# Side-chain swaps in a minibinder against bacterial GlcG

The target was the bacterial protein GlcG.

Target sequence: MSAFVANSKRLTLAGAKKMMDAAISQAEAAGYAIAVAIVDAGGHPVLVQRMDGGRFHTVHSSTTKAICAASNKRPTTAKGAAGQSLDTMHALGLALAAGPERWTAMEGGYPIIIDGECVGGVGVSGATWDLDDRYAREAVEAIGAGWKIDNA

Starting minibinder: GRYRFKSKEEAEEFFKKLFKKLAKKAEKLYKKYRESKDSSDAEEEYFLYFVAAVRLLRRFQEEALEGSDGSVSLEVYNEAKAILNS

The predicted pose of the binder on its target:
Amino acid sequence: MSAFVANSKRLTLAGAKKMMDAAISQAEAAGYAIAVAIVDAGGHPVLVQRMDGGRFHTVHSSTTKAICAASNKRPTTAKGAAGQSLDTMHALGLALAAGPERWTAMEGGYPIIIDGECVGGVGVSGATWDLDDRYAREAVEAIGAGWKIDNA
Amino acid sequence: GRYRFKSKEEAEEFFKKLFKKLAKKAEKLYKKYRESKDSSDAEEEYFLYFVAAVRLLRRFQEEALEGSDGSVSLEVYNEAKAILNS
């Protein structure tokens, strides 16, 4: 049976809480009311929080960012490899295929990668696009995880 | 009630026009979101529009393109036609 199953890492609630606190602290210091969603490798929520004053849609958009990043094992972005904007026709096609709850080009989603294994994703919404991106990235880094895919 | 396309090819052409129109507006809203220094309203507008656009396209696809009789509900048709005429 070992050839048909493998051990895998699992994100704990304690890890999710540490990432959550890192993102929320930064948003509080900057005066933004964000929502943060943290999902496991299967895209199931482990922890979701919305700050007081945060808009309801940010729960949904942050959750979609987390799921998308965990699935693709890449940050969510509308940029191609050369930094150009993603073709919007292509983005709609991907979202149509995956479902609008599972795919987004909006920045602010980061995979949680430990020892080359993706254990989940973090999504942040409610600040600016670049701050959402930074808060999600730094949340992952707060537990000593990475988020980059090696380009070798 | 339902709206019935004359053929699958007519429904596909209608879908392509709808898809292109939605994509064009989604692109404008995404640019507005990226350029906004206070993105709260722009983010909400883009997110909600994009989700609604995907759901409308999926409903049309399911009803007119994947269904057996080439028809959509009048609700879906009227929403799509309003977008095409906007």

All structures and outcomes described here were computed, with effects on binding inferred from models of the complex and never measured.

## 1. Lys20 to Tyr and Ala23 to Gln

The first step altered the binder's first helix, swapping Lys20 to Tyr and Ala23 to Gln. Lys20 had grazed the target's Met89, while Ala23 lay against Thr88 and Met89.

The variant ranked lower than the starting design. Gln23 kept the alanine's partners and reached target Leu92, but Tyr20 found no stable contact. A larger, polar side chain may have suited position 23 poorly, although either swap could have been responsible.

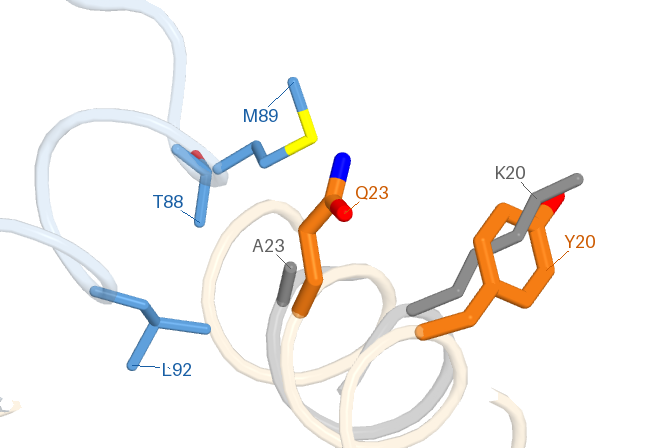
Ala23 to Gln and Lys20 to Tyr are shown beside target Thr88, Met89 and Leu92, with old side chains in gray, new ones in orange and target residues in blue. Each close-up shows one of several predicted models, with close polar atoms joined by dashes; the text follows the consensus of the predictions, so the two can differ.

## 2. Ala23 to Leu and Tyr46 to Thr

Binder Ala23, next to target Thr88 and Met89, became Leu. On the second helix, Tyr46, which rested on the target's Met106, became Thr.

This pair came out far behind in the prediction, and the binder could not be placed with confidence. Leucine may have crowded a tight spot, or threonine may have been too short to cover Met106.

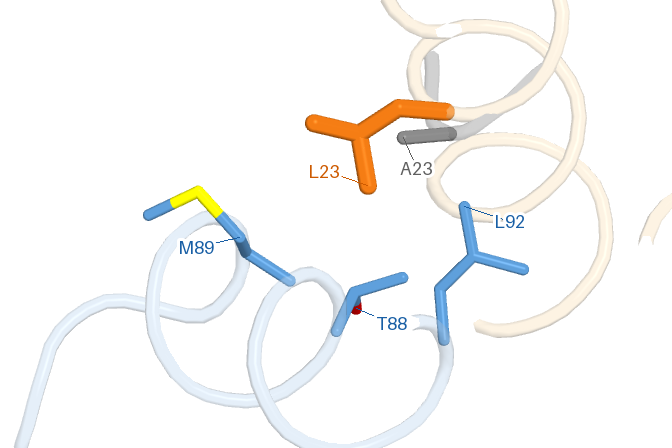
Ala23 to Leu is shown with target Thr88, Met89 and Leu92.

## 3. Arg34 to Lys and Arg55 to Glu

Two binder arginines were replaced, Arg34 by Lys and Arg55 by Glu. Arg34 had lain against target Glu107 and Trp129, with a salt bridge to the former and a backbone hydrogen bond to the latter. Binder Arg55 had formed a salt bridge with target Glu101.

The ranking hardly moved, and the starting design remained the running best. Lys34 reproduced the arginine's interactions. Glu55 touched target Pro100 but put a negative charge near Glu101, which suggested that the lost bridge mattered little, unless the other swap compensated.

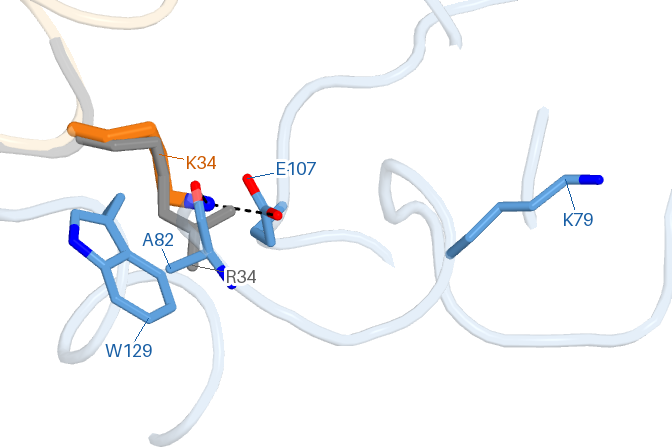
Arg34 to Lys is shown among target Lys79, Ala82, Glu107 and Trp129.

## 4. Ala53 to Val and Arg58 to Tyr

This step swapped binder Ala53, which only brushed target Leu92, to Val, and Arg58, which leaned on target Leu96, to Tyr.

The design ranked much lower. Val53 now packed against Leu92 and Tyr58 stayed on Leu96, while binder Ala23 lost touch with Thr88. These modest changes did not explain so large a drop.

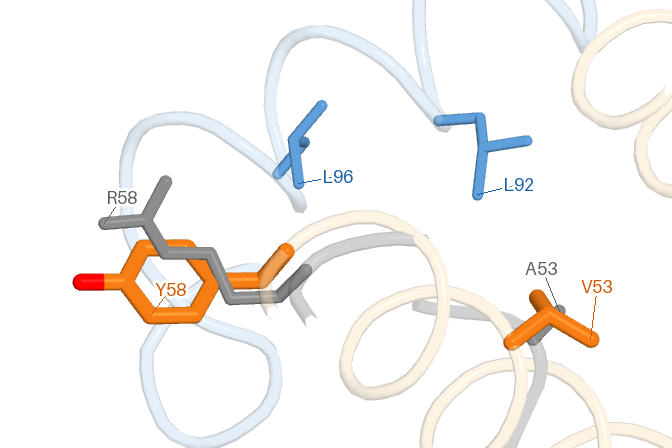
Arg58 to Tyr and Ala53 to Val are shown with target Leu92 and Leu96.

## 5. Tyr30 to Val and Glu44 to Asn

Binder Tyr30 was changed to Val and Glu44 to Asn. The tyrosine had covered target Ala78 and hydrogen-bonded to Glu107; the glutamate had paired with the target's Arg55 and lain against its His57.

The result fell far behind the running best, with no reliable binding arrangement in the model. Removing both an aromatic ring and a complementary charge plausibly weakened separate parts of the interface at once.

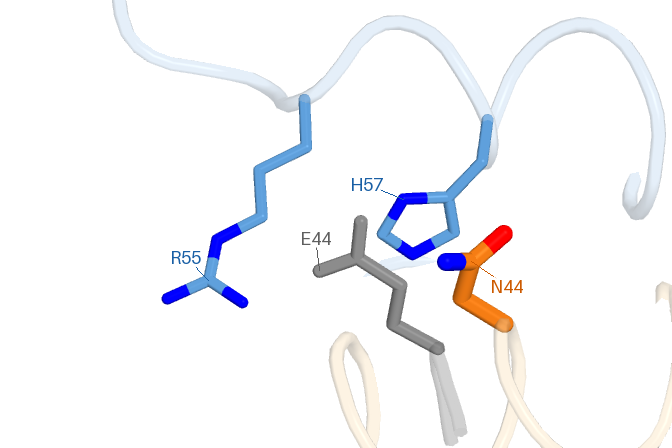
Glu44 to Asn is shown beside target Arg55 and His57.

## 6. Glu27 to Ile and Arg34 to Gln

Next, binder Glu27, in contact with target Thr88, became Ile, and Arg34, the partner of target Glu107 and Trp129, became Gln.

The prediction placed this variant far lower. Ile27 still touched Thr88 and Gln34 held on to Trp129, but a hydrogen bond replaced the salt bridge to Glu107. Binder Ala23 and Phe50 also lost Thr88 and Ala91, respectively. Since lysine had been tolerated at position 34, the missing positive charge was a likely contributor.

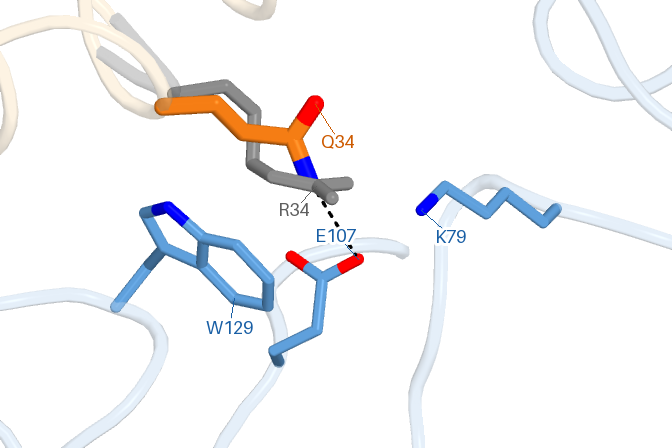
Arg34 to Gln is shown with target Lys79, Glu107 and Trp129.

## 7. Glu43 to Ser and Phe47 to Leu

Binder Glu43 was swapped to Ser and Phe47 to Leu. Glu43 had formed a salt bridge with target Lys65, hydrogen-bonded to Ser125 and the Gly126 backbone, and touched Met106, all while lying near the like-charged Asp132. Phe47 had nestled among target His57, His60, Ser61 and Met106.

The pair came out behind. Ser43 made none of the polar interactions and scarcely reached Met106, Leu47 lost His60, and binder Arg58 parted from Leu96. The smaller side chains probably left this region underfilled.

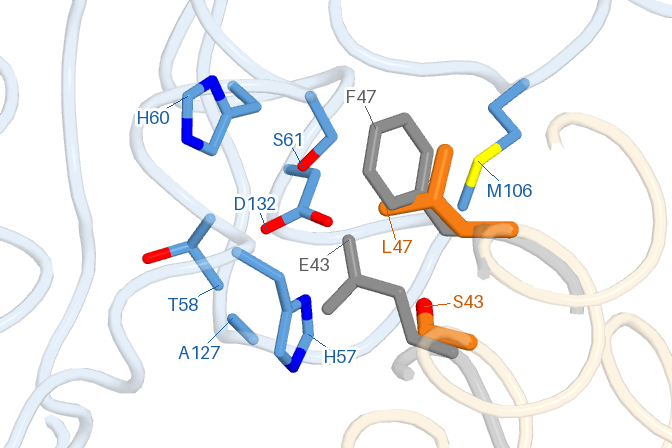
Phe47 to Leu and Glu43 to Ser are shown near target His57, His60, Ser61, Met106 and Asp132.

## 8. Val54 to Ile and Arg58 to Tyr

Binder Val54, seated against target Ala95, Leu96 and Pro100, became Ile, while Arg58, on target Leu96, again became Tyr.

This design ranked far below the running best and yielded no trustworthy pose. Both variants carrying Tyr58 had now fared very poorly, casting suspicion on a rigid ring there, though it was never tested alone.

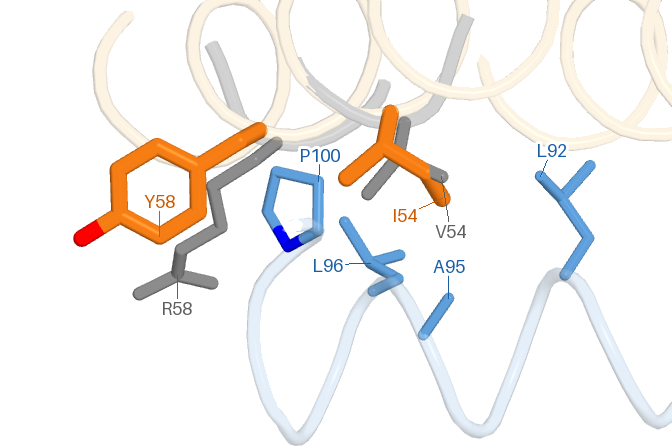
Val54 to Ile and Arg58 to Tyr are shown with target Leu92, Ala95, Leu96 and Pro100.

## 9. Tyr30 to Phe and Arg34 to Lys

Binder Tyr30 to Phe was combined with Arg34 to Lys. Both original residues had engaged target Glu107, the tyrosine also touching Ala78 and the arginine Trp129.

The combination came out ahead in the prediction and became the running best. Phe30 gave up the hydrogen bond but packed on Ala105 as well as Ala78, and Lys34 preserved the salt bridge and the links to Trp129. A purely nonpolar ring may have suited these alanines better, although the gain could not be assigned to one swap.

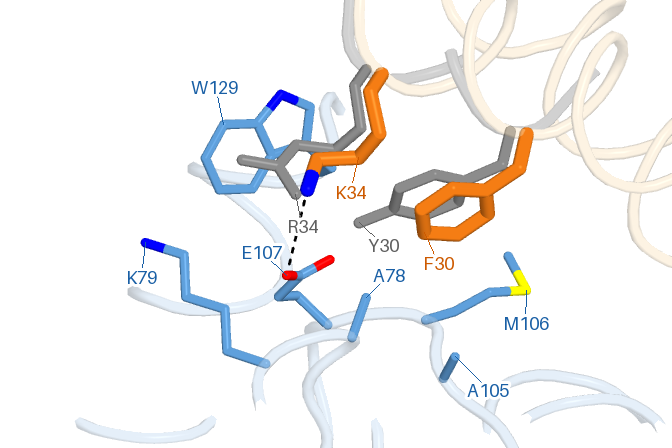
Arg34 to Lys and Tyr30 to Phe are shown with target Ala78, Ala105, Glu107 and Trp129.

## 10. Leu22 to Arg and Leu48 to Tyr

Two peripheral binder leucines were swapped: Leu22, which skimmed target Leu92, to Arg, and Leu48, which skimmed target His57, to Tyr.

The variant ranked about level and was not kept. Arg22 remained marginal, while Tyr48 settled against His57. That added contact may have been offset by binder Phe47 losing Met106 and Phe50 losing Ala91.

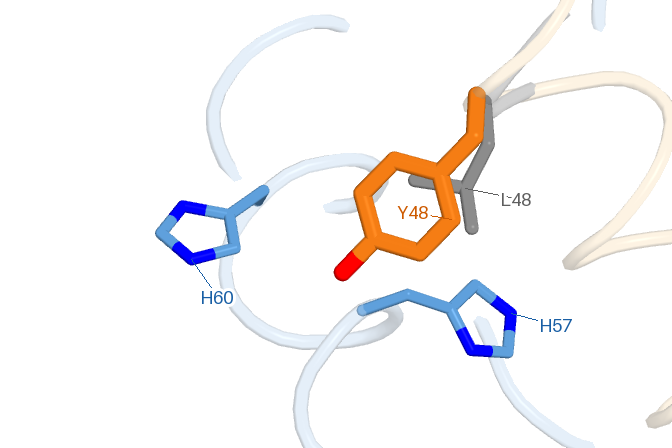
Leu48 to Tyr is shown beside target His57 and His60.

## 11. Phe19 to Met and Phe47 to Tyr

Binder Phe19, then lying over target Met89, Leu92 and Gly93, became Met. Phe47, among target His57, His60, Ser61 and Met106, became Tyr.

The design ranked higher, and both swaps were carried forward. Met19 retained Met89 and Leu92, Tyr47 kept all the phenylalanine's partners, and binder Ala23 regained Thr88, a contact lost in step 9. Flexible methionine may have let the first helix settle, or tyrosine may have suited its partly polar surroundings; no new hydrogen bond accounted for the gain.

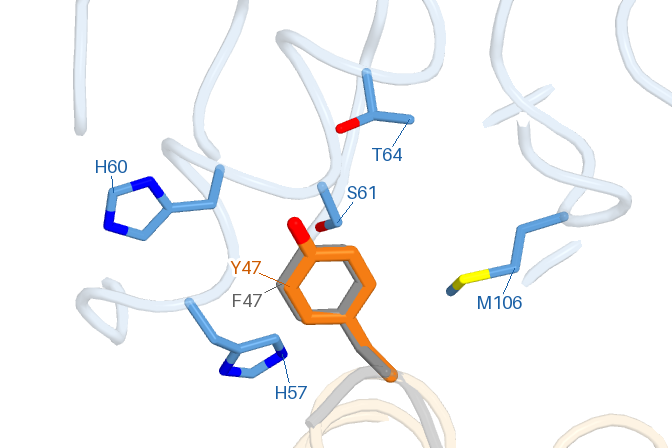
Phe47 to Tyr is shown among target His57, His60, Ser61, Thr64 and Met106.

## 12. Glu43 to Tyr and Tyr47 to Gln

This step swapped binder Glu43 to Tyr and Tyr47 to Gln. Glu43 had engaged target Lys65, Ser125 and Met106, and Tyr47 had occupied the site by His57, His60, Ser61 and Met106.

It finished far behind the running best. Tyr43 packed on His57 and Ser61 without the glutamate's polar links, Gln47 retained only Met106, and binder Glu44 lost His57. A ring at position 43 apparently could not replace both the acid and the ring at 47.

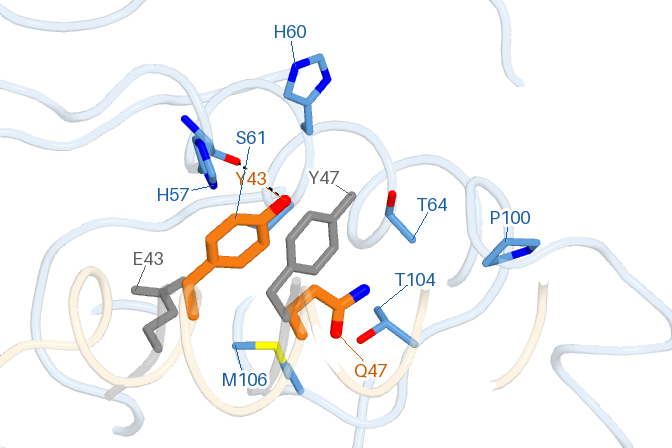
Glu43 to Tyr and Tyr47 to Gln are shown with target His57, His60, Ser61 and Met106.

## 13. Glu43 to Asp and Leu57 to Ala

Binder Glu43, the partner of target Lys65, Ser125 and Met106, was shortened to Asp. Binder Leu57, then resting on target Leu92 and Leu96, was trimmed to Ala.

The prediction showed no clear difference, so the running best stood. Asp43 lost the glutamate's partners but hydrogen-bonded to target His57, still near Asp132. Ala57 kept only Leu96, which binder Met19 now also reached, and binder Ser39 lost its hydrogen bond to Ala127. The Lys65 bridge thus seemed dispensable when an acid at 43 found another partner.

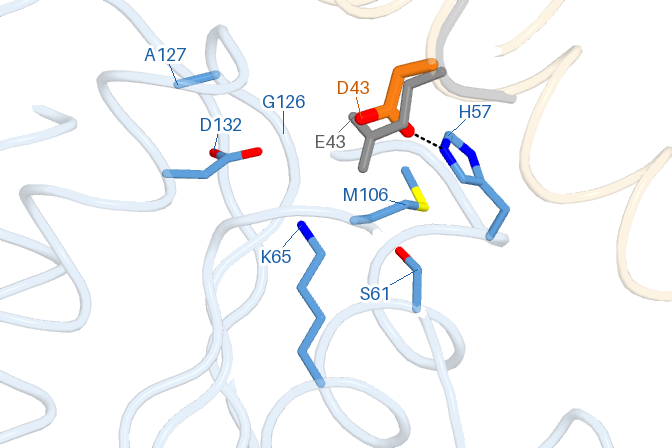
Glu43 to Asp is shown near target His57, Ser61, Lys65, Met106 and Asp132.

## 14. Lys34 to Asn and Glu43 to Val

Binder Lys34 became Asn and Glu43 became Val. The old residues had formed salt bridges with target Glu107 and Lys65, respectively, and Lys34 had also held Trp129.

The variant ranked much lower. Asn34 barely reached Trp129, and Val43 touched only Met106. Binder Tyr47 also lost target His57, and binder Leu57 lost Leu92. Short, neutral residues were presumably poor matches for these charged sites.

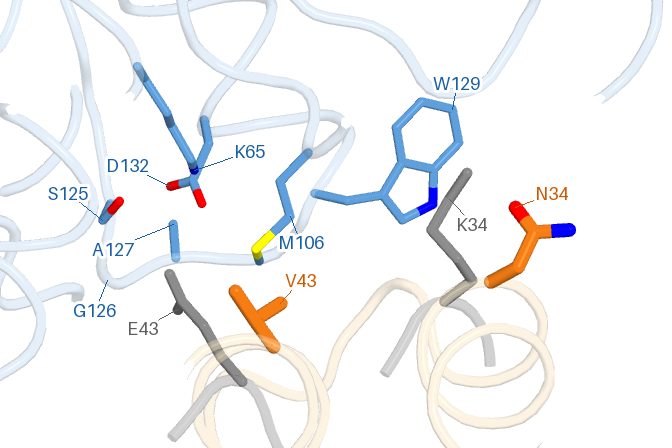
Glu43 to Val and Lys34 to Asn are shown with target Lys65, Met106, Ser125 and Trp129.

## 15. Lys20 to Glu and Tyr46 to Trp

Binder Lys20, by now packed on target Met89, was swapped to Glu, and Tyr46, on target Met106, to Trp.

The prediction put the pair behind. Each new residue kept its predecessor's partner, but binder Glu43 lost Lys65 and Ser125, and Tyr47 lost Met106. The bulkier indole may have displaced its neighbours, though the charge reversal at 20 could also have contributed.

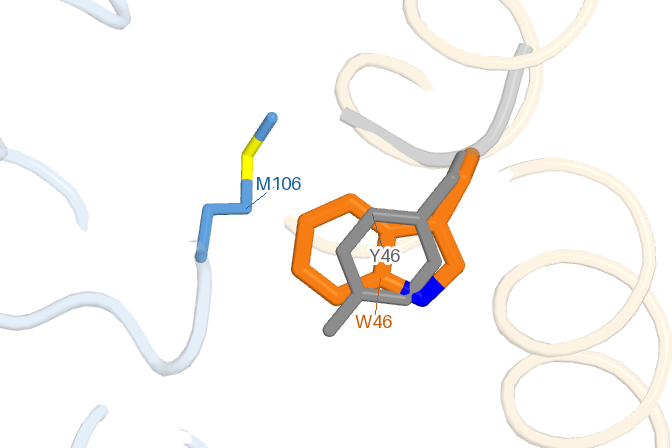
Tyr46 to Trp is shown against target Met106.

## 16. Glu43 to His and Val54 to Ile

Binder Glu43, linked to target Lys65, Ser125 and Met106, became His. Val54, against target Ala95, Leu96 and Pro100, became Ile.

This design ranked lower. His43 packed on target His57 and Met106 and hydrogen-bonded to Ser61, but lacked the negative charge. Ile54 additionally reached Leu92, while binder Leu57 lost that residue and Phe50 lost Ala91. The extra bulk may simply have pushed other contacts aside.

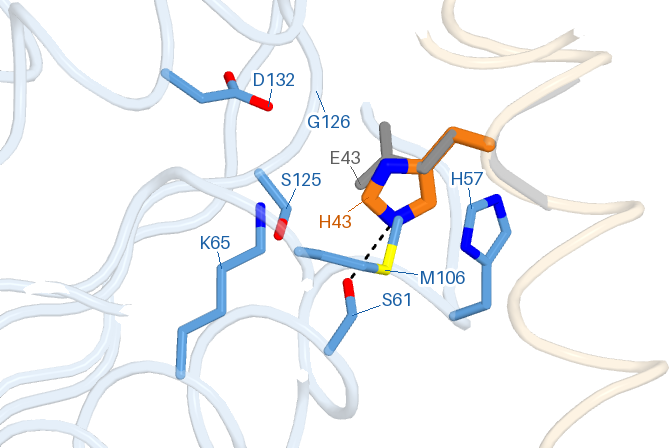
Glu43 to His is shown with target His57, Ser61, Lys65, Met106 and Ser125.

## 17. Ser39 to Gly and Asp41 to Glu

In the loop before the binder's second helix, Ser39 became Gly, and early in that helix Asp41 became Glu. Ser39 had hydrogen-bonded to the backbone of target Ala127 and touched Thr128; Asp41 had formed a salt bridge with target Arg55.

The pair came out ahead and became the running best. Gly39 only grazed the serine's partners, but Glu41 kept the bridge and also packed against target Arg55. Binder Ser40 gained a hydrogen bond to that arginine and contact with Gly126, and Glu43 a hydrogen bond to Ser61. A more flexible loop and a longer acid may together have seated the helix better.

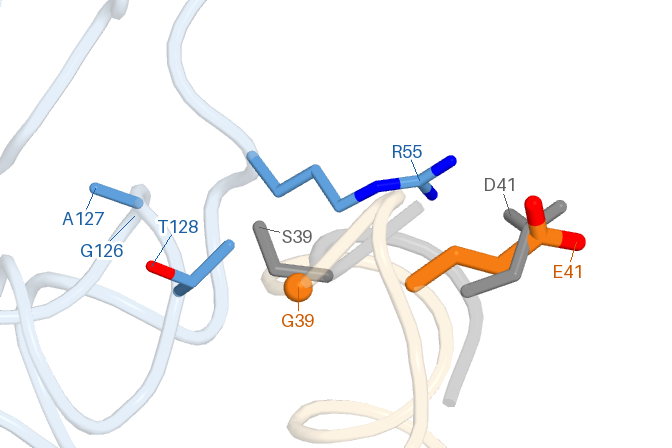
Ser39 to Gly and Asp41 to Glu are shown with target Arg55, Gly126, Ala127 and Thr128.

## What the predictions favored

The best design overall was that of step 17, carrying Met19, Phe30, Lys34, Gly39, Glu41 and Tyr47. It ranked far higher than the start, with a confidently modelled interface.

Final sequence: GRYRFKSKEEAEEFFKKLMKKLAKKAEKLFKKYKESKDGSEAEEEYYLYFVAAVRLLRRFQEEALEGSDGSVSLEVYNEAKAILNS

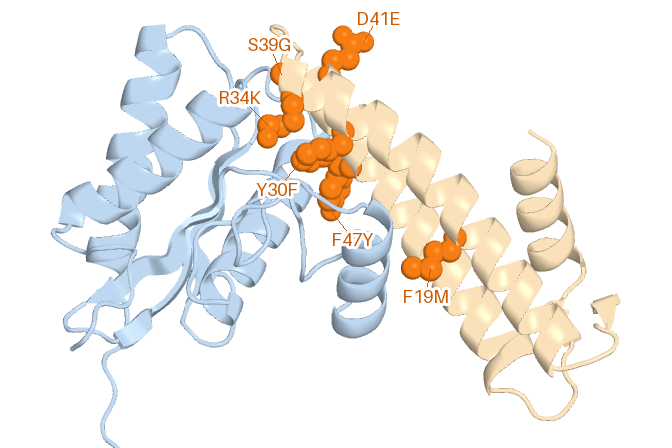
The final complex is shown with the target in pale blue, the binder in pale orange and side chains differing from the start as orange spheres.

Because swaps came in pairs, preferences at single positions remained inferences. The predictions favored nonpolar cover for the target surface from Thr88 to Pro100, supplied by binder Met19, a small Ala23, Phe50, Val51, Val54 and Leu57. They also favored aromatic rings: Phe30 over target Ala78 and Ala105, Tyr33 and Tyr46 on Met106, and Tyr47 by His57, His60 and Ser61.

The preferred charges complemented the target's. These were a long, positive side chain at binder position 34 for Glu107 and Trp129, acids at 41 and 44 for target Arg55, and an acid at 43, within reach of target Lys65 or His57.

Designs ranked lower when they removed the charge at binder positions 34, 43 or 44, or the ring at 30, 46 or 47. Added bulk at 23, 46 or 54 and tyrosine at 58 were likewise best avoided on this evidence. The predictions favored conservative swaps that refined the fit while preserving these rings and charges.